Designing a helical minibinder against acetylglutamate kinase

This site poses a problem of mixed chemistry. It presents aromatic and aliphatic side chains, which favor burial, beside an acidic group and backbone polar groups, which need partners if water is displaced. The target is acetylglutamate kinase from Eubacteriales, possibly a single domain of it, and the binder has 63 residues. All structures and binding changes here are computed predictions, not observations.

Target sequence: MEVFELAEQEGSDRLTYGQMNLINTLRKLWMELAMWRRAFLVSYAANFGDIELVADRLYQAPTNLGNVLEVFFGFQIARKVENLIREQIITGIQILTAEGQGDREAVDAGIVRLYRNGDQIAAYLAEINPYWSEEEWKRLLYEYYETTIREMVMVLAGRYADDIALYENLQDQALNIADYMAKGMIEFFKG

Starting binder: MFFEIVDAMFQNKISVETAEKLLEAFEEYLEEHEDDDDDDDHKVRVVEAVANALRSYLERRAQ

Backbone model:
Amino acid sequence: MEVFELAEQEGSDRLTYGQMNLINTLRKLWMELAMWRRAFLVSYAANFGDIELVADRLYQAPTNLGNVLEVFFGFQIARKVENLIREQIITGIQILTAEGQGDREAVDAGIVRLYRNGDQIAAYLAEINPYWSEEEWKRLLYEYYETTIREMVMVLAGRYADDIALYENLQDQALNIADYMAKGMIEFFKG
Amino acid sequence: MFFEIVDAMFQNKISVETAEKLLEAFEEYLEEHEDDDDDDDHKVRVVEAVANALRSYLERRAQ
């Protein structure tokens, strides 16, 4: 396999239009999840008037990702992944709200649920596709979750330079997640 | 080939008739390889996924 993969890489390094389209689509969708989560965080912290509209948009962000997965893996797989990501979003909103209310117990419980949701996402994706490692999904998701929690804390503490630096990291992490998802889909359907 | 088929569905460039013929062919392949878990495991899994994607595509087109 290694020799065959090296030969393919050297002889066909070009991405097809379809492969580039998939990569770009997934990068956009995962960045949108990160971006709307950030918008919600800032609107909450600033008590900005668009917060309910931002929450609605954030809640709907997994829909287009589900539509892409449906094309590749069918309805049942797509809806399961979409629902797990929607649970991630709901849990993130609950954590932020609890932190803003000073409810330490609810924050701690929410964080446990968030990482448990990440475990469910990683396990399910690994079942679908042998090019999706459960351990790599956990690494990517845990890194993303940790950064979202740290960003939240910095925003609410008024440590804005730190919060911006964490958000820059989060954007890169969202792109890494998207690239891993795309790569596994491309590899799975090669042949 | 498999990626191109799924991409054609993603781009909505495959006809219902072609999708139905491809699905029939892939279902026949899966029936013939029902017990071939050891040697062609990945190919069987890919064909299963493409067949599932074709069924979903055909359902969406029927709406």

Initially, the binder's first helix sets Phe2, Phe3, Val6 and Phe10 against a largely nonpolar target surface that includes Leu22, Val71, Phe72 and Phe189. Its third helix covers target Phe188 and Phe189 and reaches target Glu70. This sequence begins as the current lead, and every change named is in the binder.

1. Relative to the current lead, F2G, F3L and R60M weaken the predicted association. No reliable bound structure emerges. Binder Phe2 and Phe3 both rested on target Phe189, and binder Arg60 formed a salt bridge with target Glu70. Losing aromatic surface and charge together plausibly explains the result.

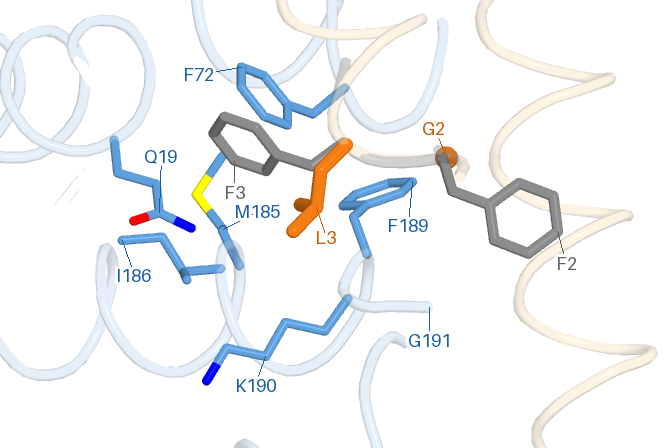
F3L and F2G near target Phe72 and Phe189, overlaid on the earlier pose, with old side chains gray, new ones orange and target residues blue. These views use one predicted model apiece and draw its polar contacts as dashes; a bond that most other predictions lack is treated as absent in the text.

2. My read on F2W, F10L and R45F is a probable loss in predicted affinity. The model cannot place this design confidently. Leucine offers less surface than binder Phe10 laid against target Thr25, Val68, Val71 and Phe72, and phenylalanine cannot reproduce binder Arg45's hydrogen bonds to the backbone of target Glu127 and Ile128.

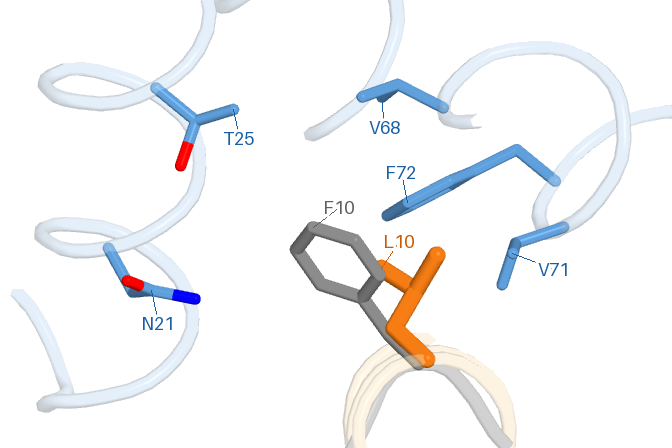
F10L near target Val68, Val71 and Phe72, overlaid on the earlier pose.

3. Once F2H, R45A, S56A and R60Q are introduced, the modelled interaction weakens. The binding mode is again uncertain. Binder Ser56 and Arg60 lose the hydroxyl and charge that engaged target Glu70, while position 45 loses its hydrogen-bond donors. The combined polar loss may be responsible.

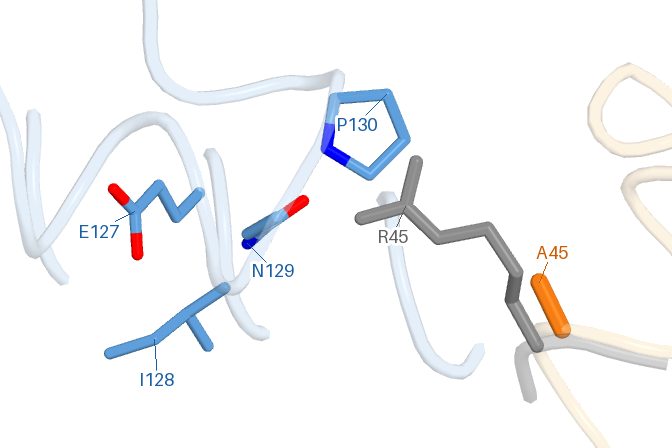
R45A near target Glu127 and Ile128, overlaid on the earlier pose.

4. Compared with the current lead, F3W and D7N greatly strengthen the predicted association. Binder Trp3 keeps phenylalanine's contacts with target Gly18, Gln19, Leu22, Phe72, Ile186 and Phe189, retains the backbone hydrogen bond to Phe189, and adds Lys190. Binder Phe10 gains target Asn21 and Leu22, and binder Ala53 meets target Phe72, although binder Phe2 and Val6 give up some packing. Position 7 only grazes target Gly18 either way, so the larger indole filling the pocket is the likelier, though unisolated, cause. This becomes the current lead.

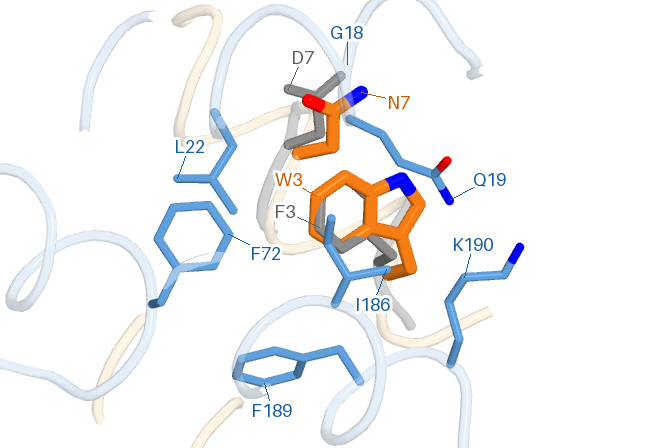
F3W and D7N with target Gly18, Leu22, Phe72, Phe189 and Lys190.

5. I read M9L, F10S and Q11L as a large loss in predicted affinity. No dependable pose results. Binder Met9 only brushed target Val71, and binder Gln11 lay against target Tyr17, but Phe10 covered a broad patch. Replacing that ring with a small polar group is the leading suspect.

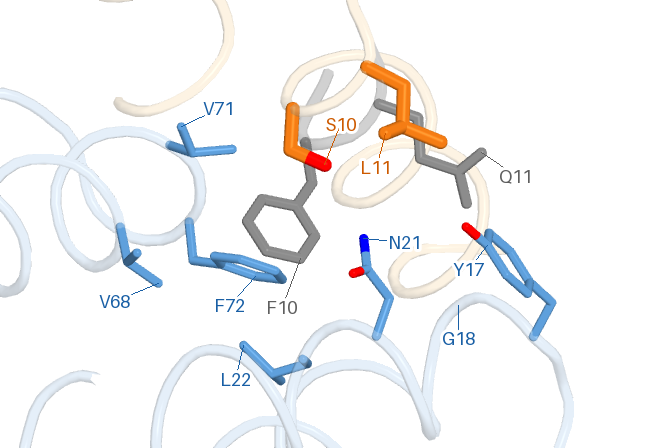
F10S and Q11L near target Tyr17, Leu22 and Phe72, overlaid on the earlier pose.

6. With A53L and S56N introduced, the computed interaction weakens sharply. The binder's placement is unresolved. Its Ala53 already touched target Phe72, so leucine may not fit, and asparagine may not reproduce the geometry of serine's hydrogen bond to target Glu70.

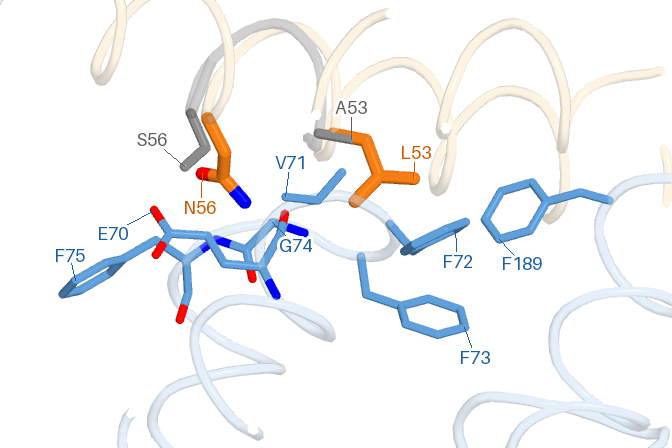
A53L and S56N near target Glu70 and Phe72, overlaid on the earlier pose.

7. Relative to the current lead, H42K and V46I greatly weaken the predicted association. Binder His42 packed against target Phe188 and hydrogen-bonded to its backbone; lysine makes both kinds of contact with target Tyr131 instead. Binder Ile46 keeps target Phe188 but loses Phe189. The new hydrogen bond apparently cannot repay the loosened hold on these rings.

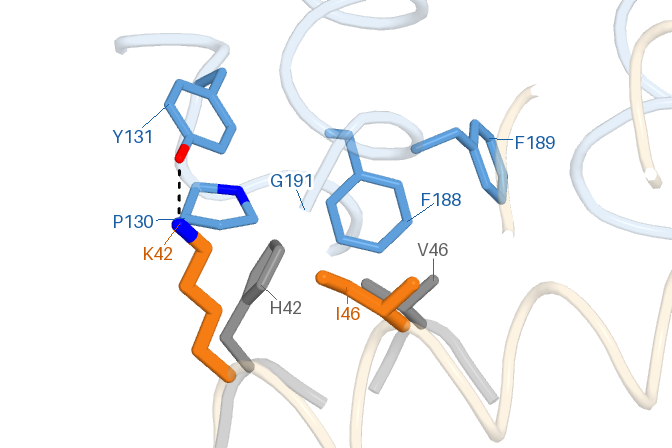
H42K and V46I with target Tyr131, Phe188 and Phe189.

8. My read on F2M, A49K and S56E is that predicted affinity falls steeply. The model finds no convincing complex. Binder Ala49 sat against target Phe188 and Phe189, an awkward place for a long, charged lysine. Binder Glu56 would also bring negative charge toward target Glu70, so either change could be costly.

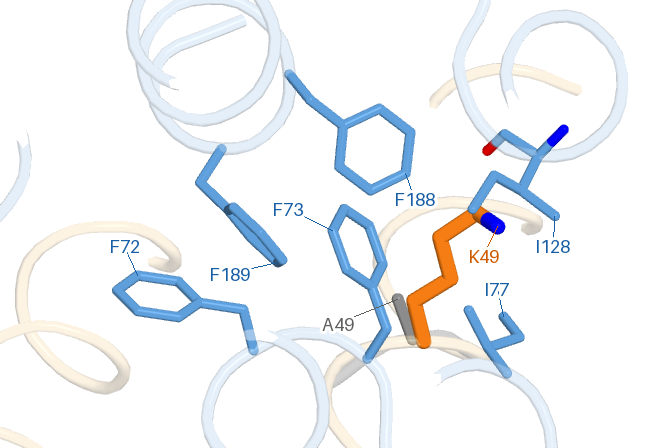
A49K near target Phe73, Phe188 and Phe189, overlaid on the earlier pose.

9. Once F2H, R45A and A49G are introduced, the modelled interaction weakens greatly. The pose cannot be trusted. Binder position 45 can no longer reach the target backbone, and position 49 loses the methyl group facing target Phe188 and Phe189. Glycine may also destabilize the helix.

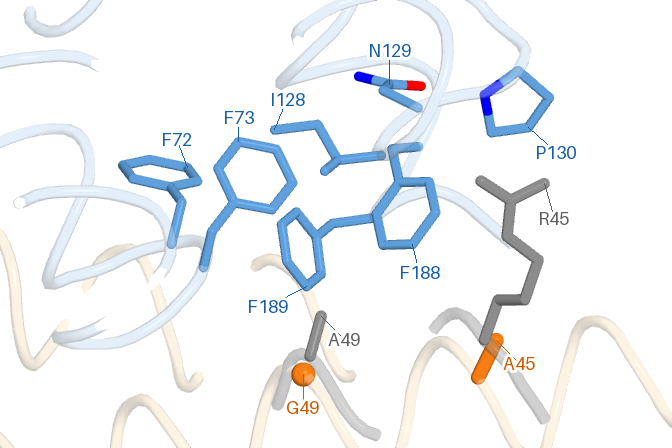
R45A and A49G with target Ile128, Phe188 and Phe189.

10. Against the current lead, V6S, K43E, A53G and R60K strengthen the predicted association. Binder Ser6 keeps target Phe72 but releases Phe189. Binder Gly53 gives up packing on Phe72 and just grazes target Glu70, Val71 and Gly74. Binder Lys60 preserves the salt bridge, and position 43 has no lasting contact either way. Binder Ala49 trades target Phe188 for Phe73, and binder Phe10 loses target Val71. Smaller side chains may let the helices settle differently, but no single change can be credited. This design becomes the current lead.

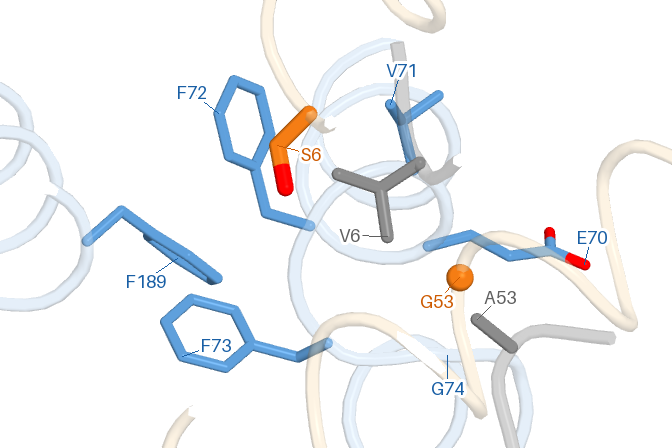
A53G and V6S with target Glu70, Phe72 and Phe189.

11. I read E4D, F10L and H42F as a probable loss in predicted affinity. Binder position 4 stays off the target. Binder Leu10 picks up target Val71 but loses Asn21, Leu22 and Thr25. Binder Phe42 adds packing on target Pro130 and Tyr131 but cannot hydrogen-bond to the Phe188 backbone. Binder Trp3 and Val46 also lose target Lys190 and Phe189, respectively. The added packing seems insufficient compensation.

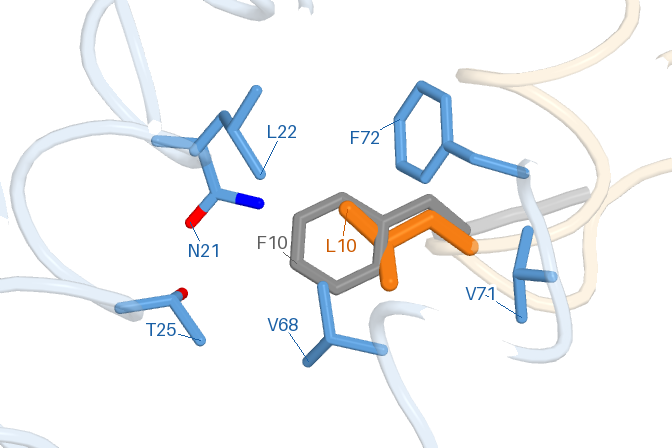
F10L with target Asn21, Leu22, Thr25 and Val71.

12. When L22F, R45I and A49E are introduced, the computed interaction weakens substantially. No bound arrangement is well supported. Binder Leu22 had no steady target contact, and isoleucine lacks the donors of binder Arg45. Binder Glu49 would push a carboxylate against target Phe73 and Phe189, probably at a high desolvation cost.

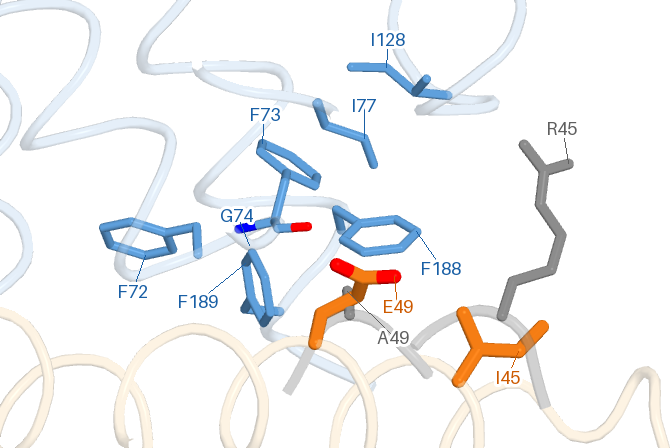
A49E and R45I with target Phe73, Ile128 and Phe189.

13. Relative to the current lead, F2R, L22V, F26Q and A49L greatly weaken the predicted association. The complex is poorly defined. Binder Leu49 is nonpolar but may be too bulky beside target Phe73 and Phe189. Binder Phe2 also loses its ring, and changing binder Leu22 and Phe26, which lie off the interface, could disturb the fold.

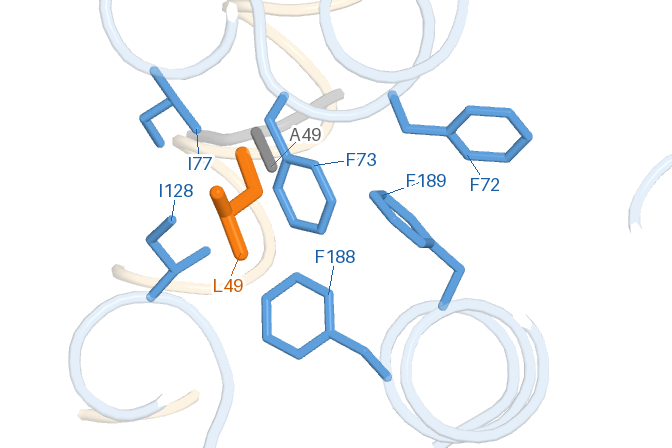
A49L near target Phe73 and Phe189, overlaid on the earlier pose.

14. My read on W3F, R45K, V46I and S56N is a large drop in predicted affinity. These conservative-looking changes leave no credible pose. They shrink the binder's pocket-filling ring, enlarge its residue facing target Phe188 and Phe189, and alter two polar side chains. The result fits a preference for tryptophan without proving one.

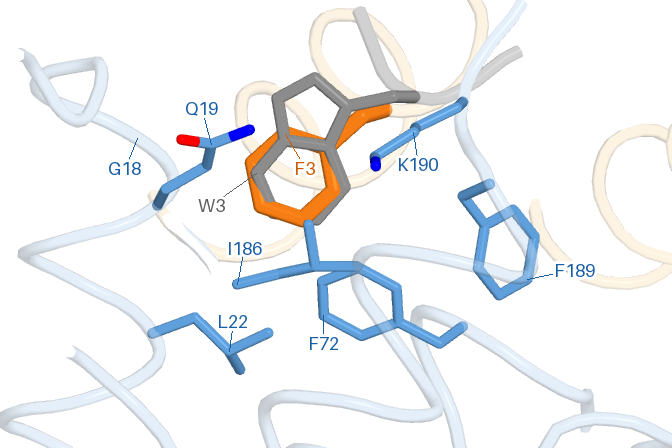
W3F with target Leu22, Phe72, Ile186 and Phe189.

15. Once F2Y, R45Q and R61K are introduced, the modelled interaction persists essentially unaltered. Binder Tyr2 only skims target Phe189, where phenylalanine packed, and position 61 stays clear of the target. Binder Gln45 still packs on target Phe188 but drops the backbone hydrogen bonds. Those bonds therefore look dispensable here, unless another change offsets their loss, which cautions against blaming them for earlier results. The current lead stays.

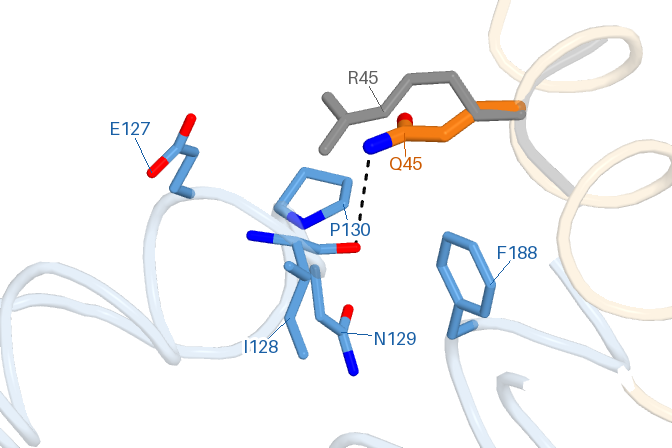
R45Q with target Glu127, Ile128 and Phe188.

16. Compared with the current lead, F2Y, I14L and E17A strengthen the predicted association. Binder Tyr2 again has only a glancing contact with target Phe189. Binder positions 14, in a loop, and 17, in the second helix, make no steady target contact before or after. The contacts do not explain the gain. This becomes the current lead.

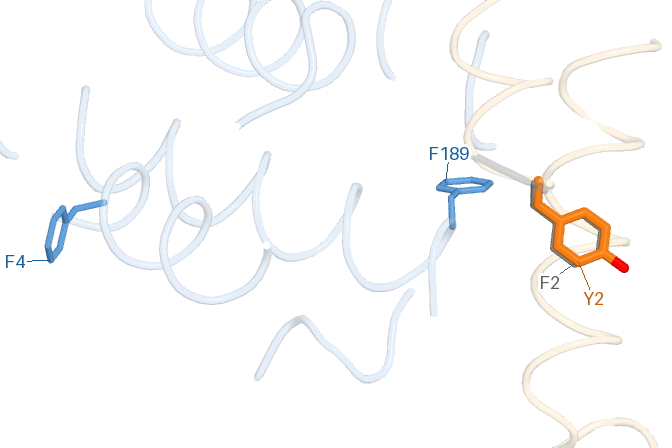
F2Y with target Phe4 and Phe189.

17. I read S6A and V46I as a probable loss in predicted affinity. Binder Ala6 still meets target Phe72, and binder Ile46 still meets target Phe188 and Phe189. Binder Ala49 regains Phe188, but binder Arg45 loses it and binder Trp3 loses target Lys190. Isoleucine's extra bulk may shift the fit, though its effect is not separated from that of S6A.

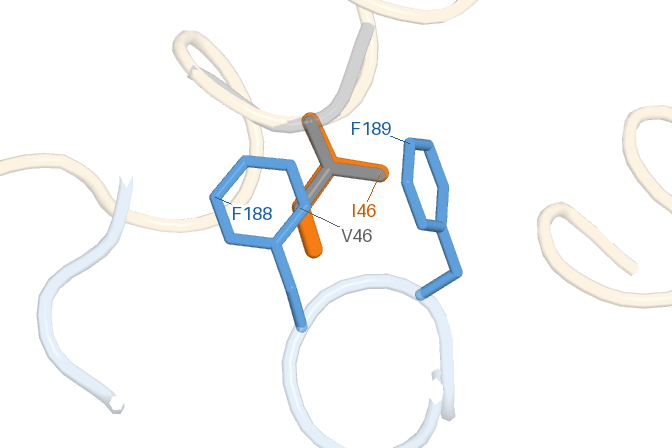
V46I with target Phe188 and Phe189.

Design 16 is the best overall, with a confidently modelled interface and much stronger predicted binding than the start. It carries F2Y, F3W, V6S, D7N, I14L, E17A, K43E, A53G and R60K.

Final binder: MYWEISNAMFQNKLSVATAEKLLEAFEEYLEEHEDDDDDDDHEVRVVEAVANGLRSYLEKRAQ

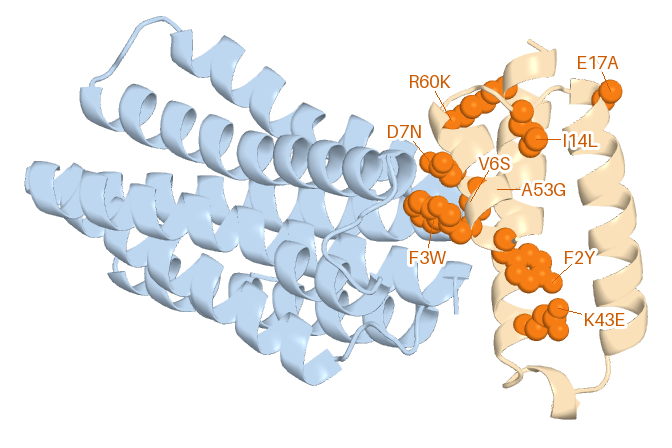
The final complex, with the target pale blue, the binder pale orange and side chains that differ from the start as orange spheres.

The predictions favor two large aromatic anchors on the binder's first helix: Trp3 in the pocket lined by target Leu22, Phe72, Ile186 and Phe189, and Phe10 across target Asn21, Leu22, Thr25, Val68 and Phe72. Between them, a small serine at position 6 suffices. On the third helix they favor compact residues, with binder Val46, Ala49 and Val50 against the target's Phe73, Phe188 and Phe189 surface, and glycine accepted at 53.

Around this core, the predictions favor binder His42 hydrogen-bonding to the backbone of target Phe188, Ser56 bonding to target Glu70 and the Phe75 backbone, and a positive charge at 60 for Glu70. Binder Arg45 is retained, although glutamine appears tolerable. They disfavor shrinking the aromatic anchors, placing bulk or charge at 49, enlarging 46 or 53, and replacing His42 or Ser56. Because every design combines changes, each preference remains an inference.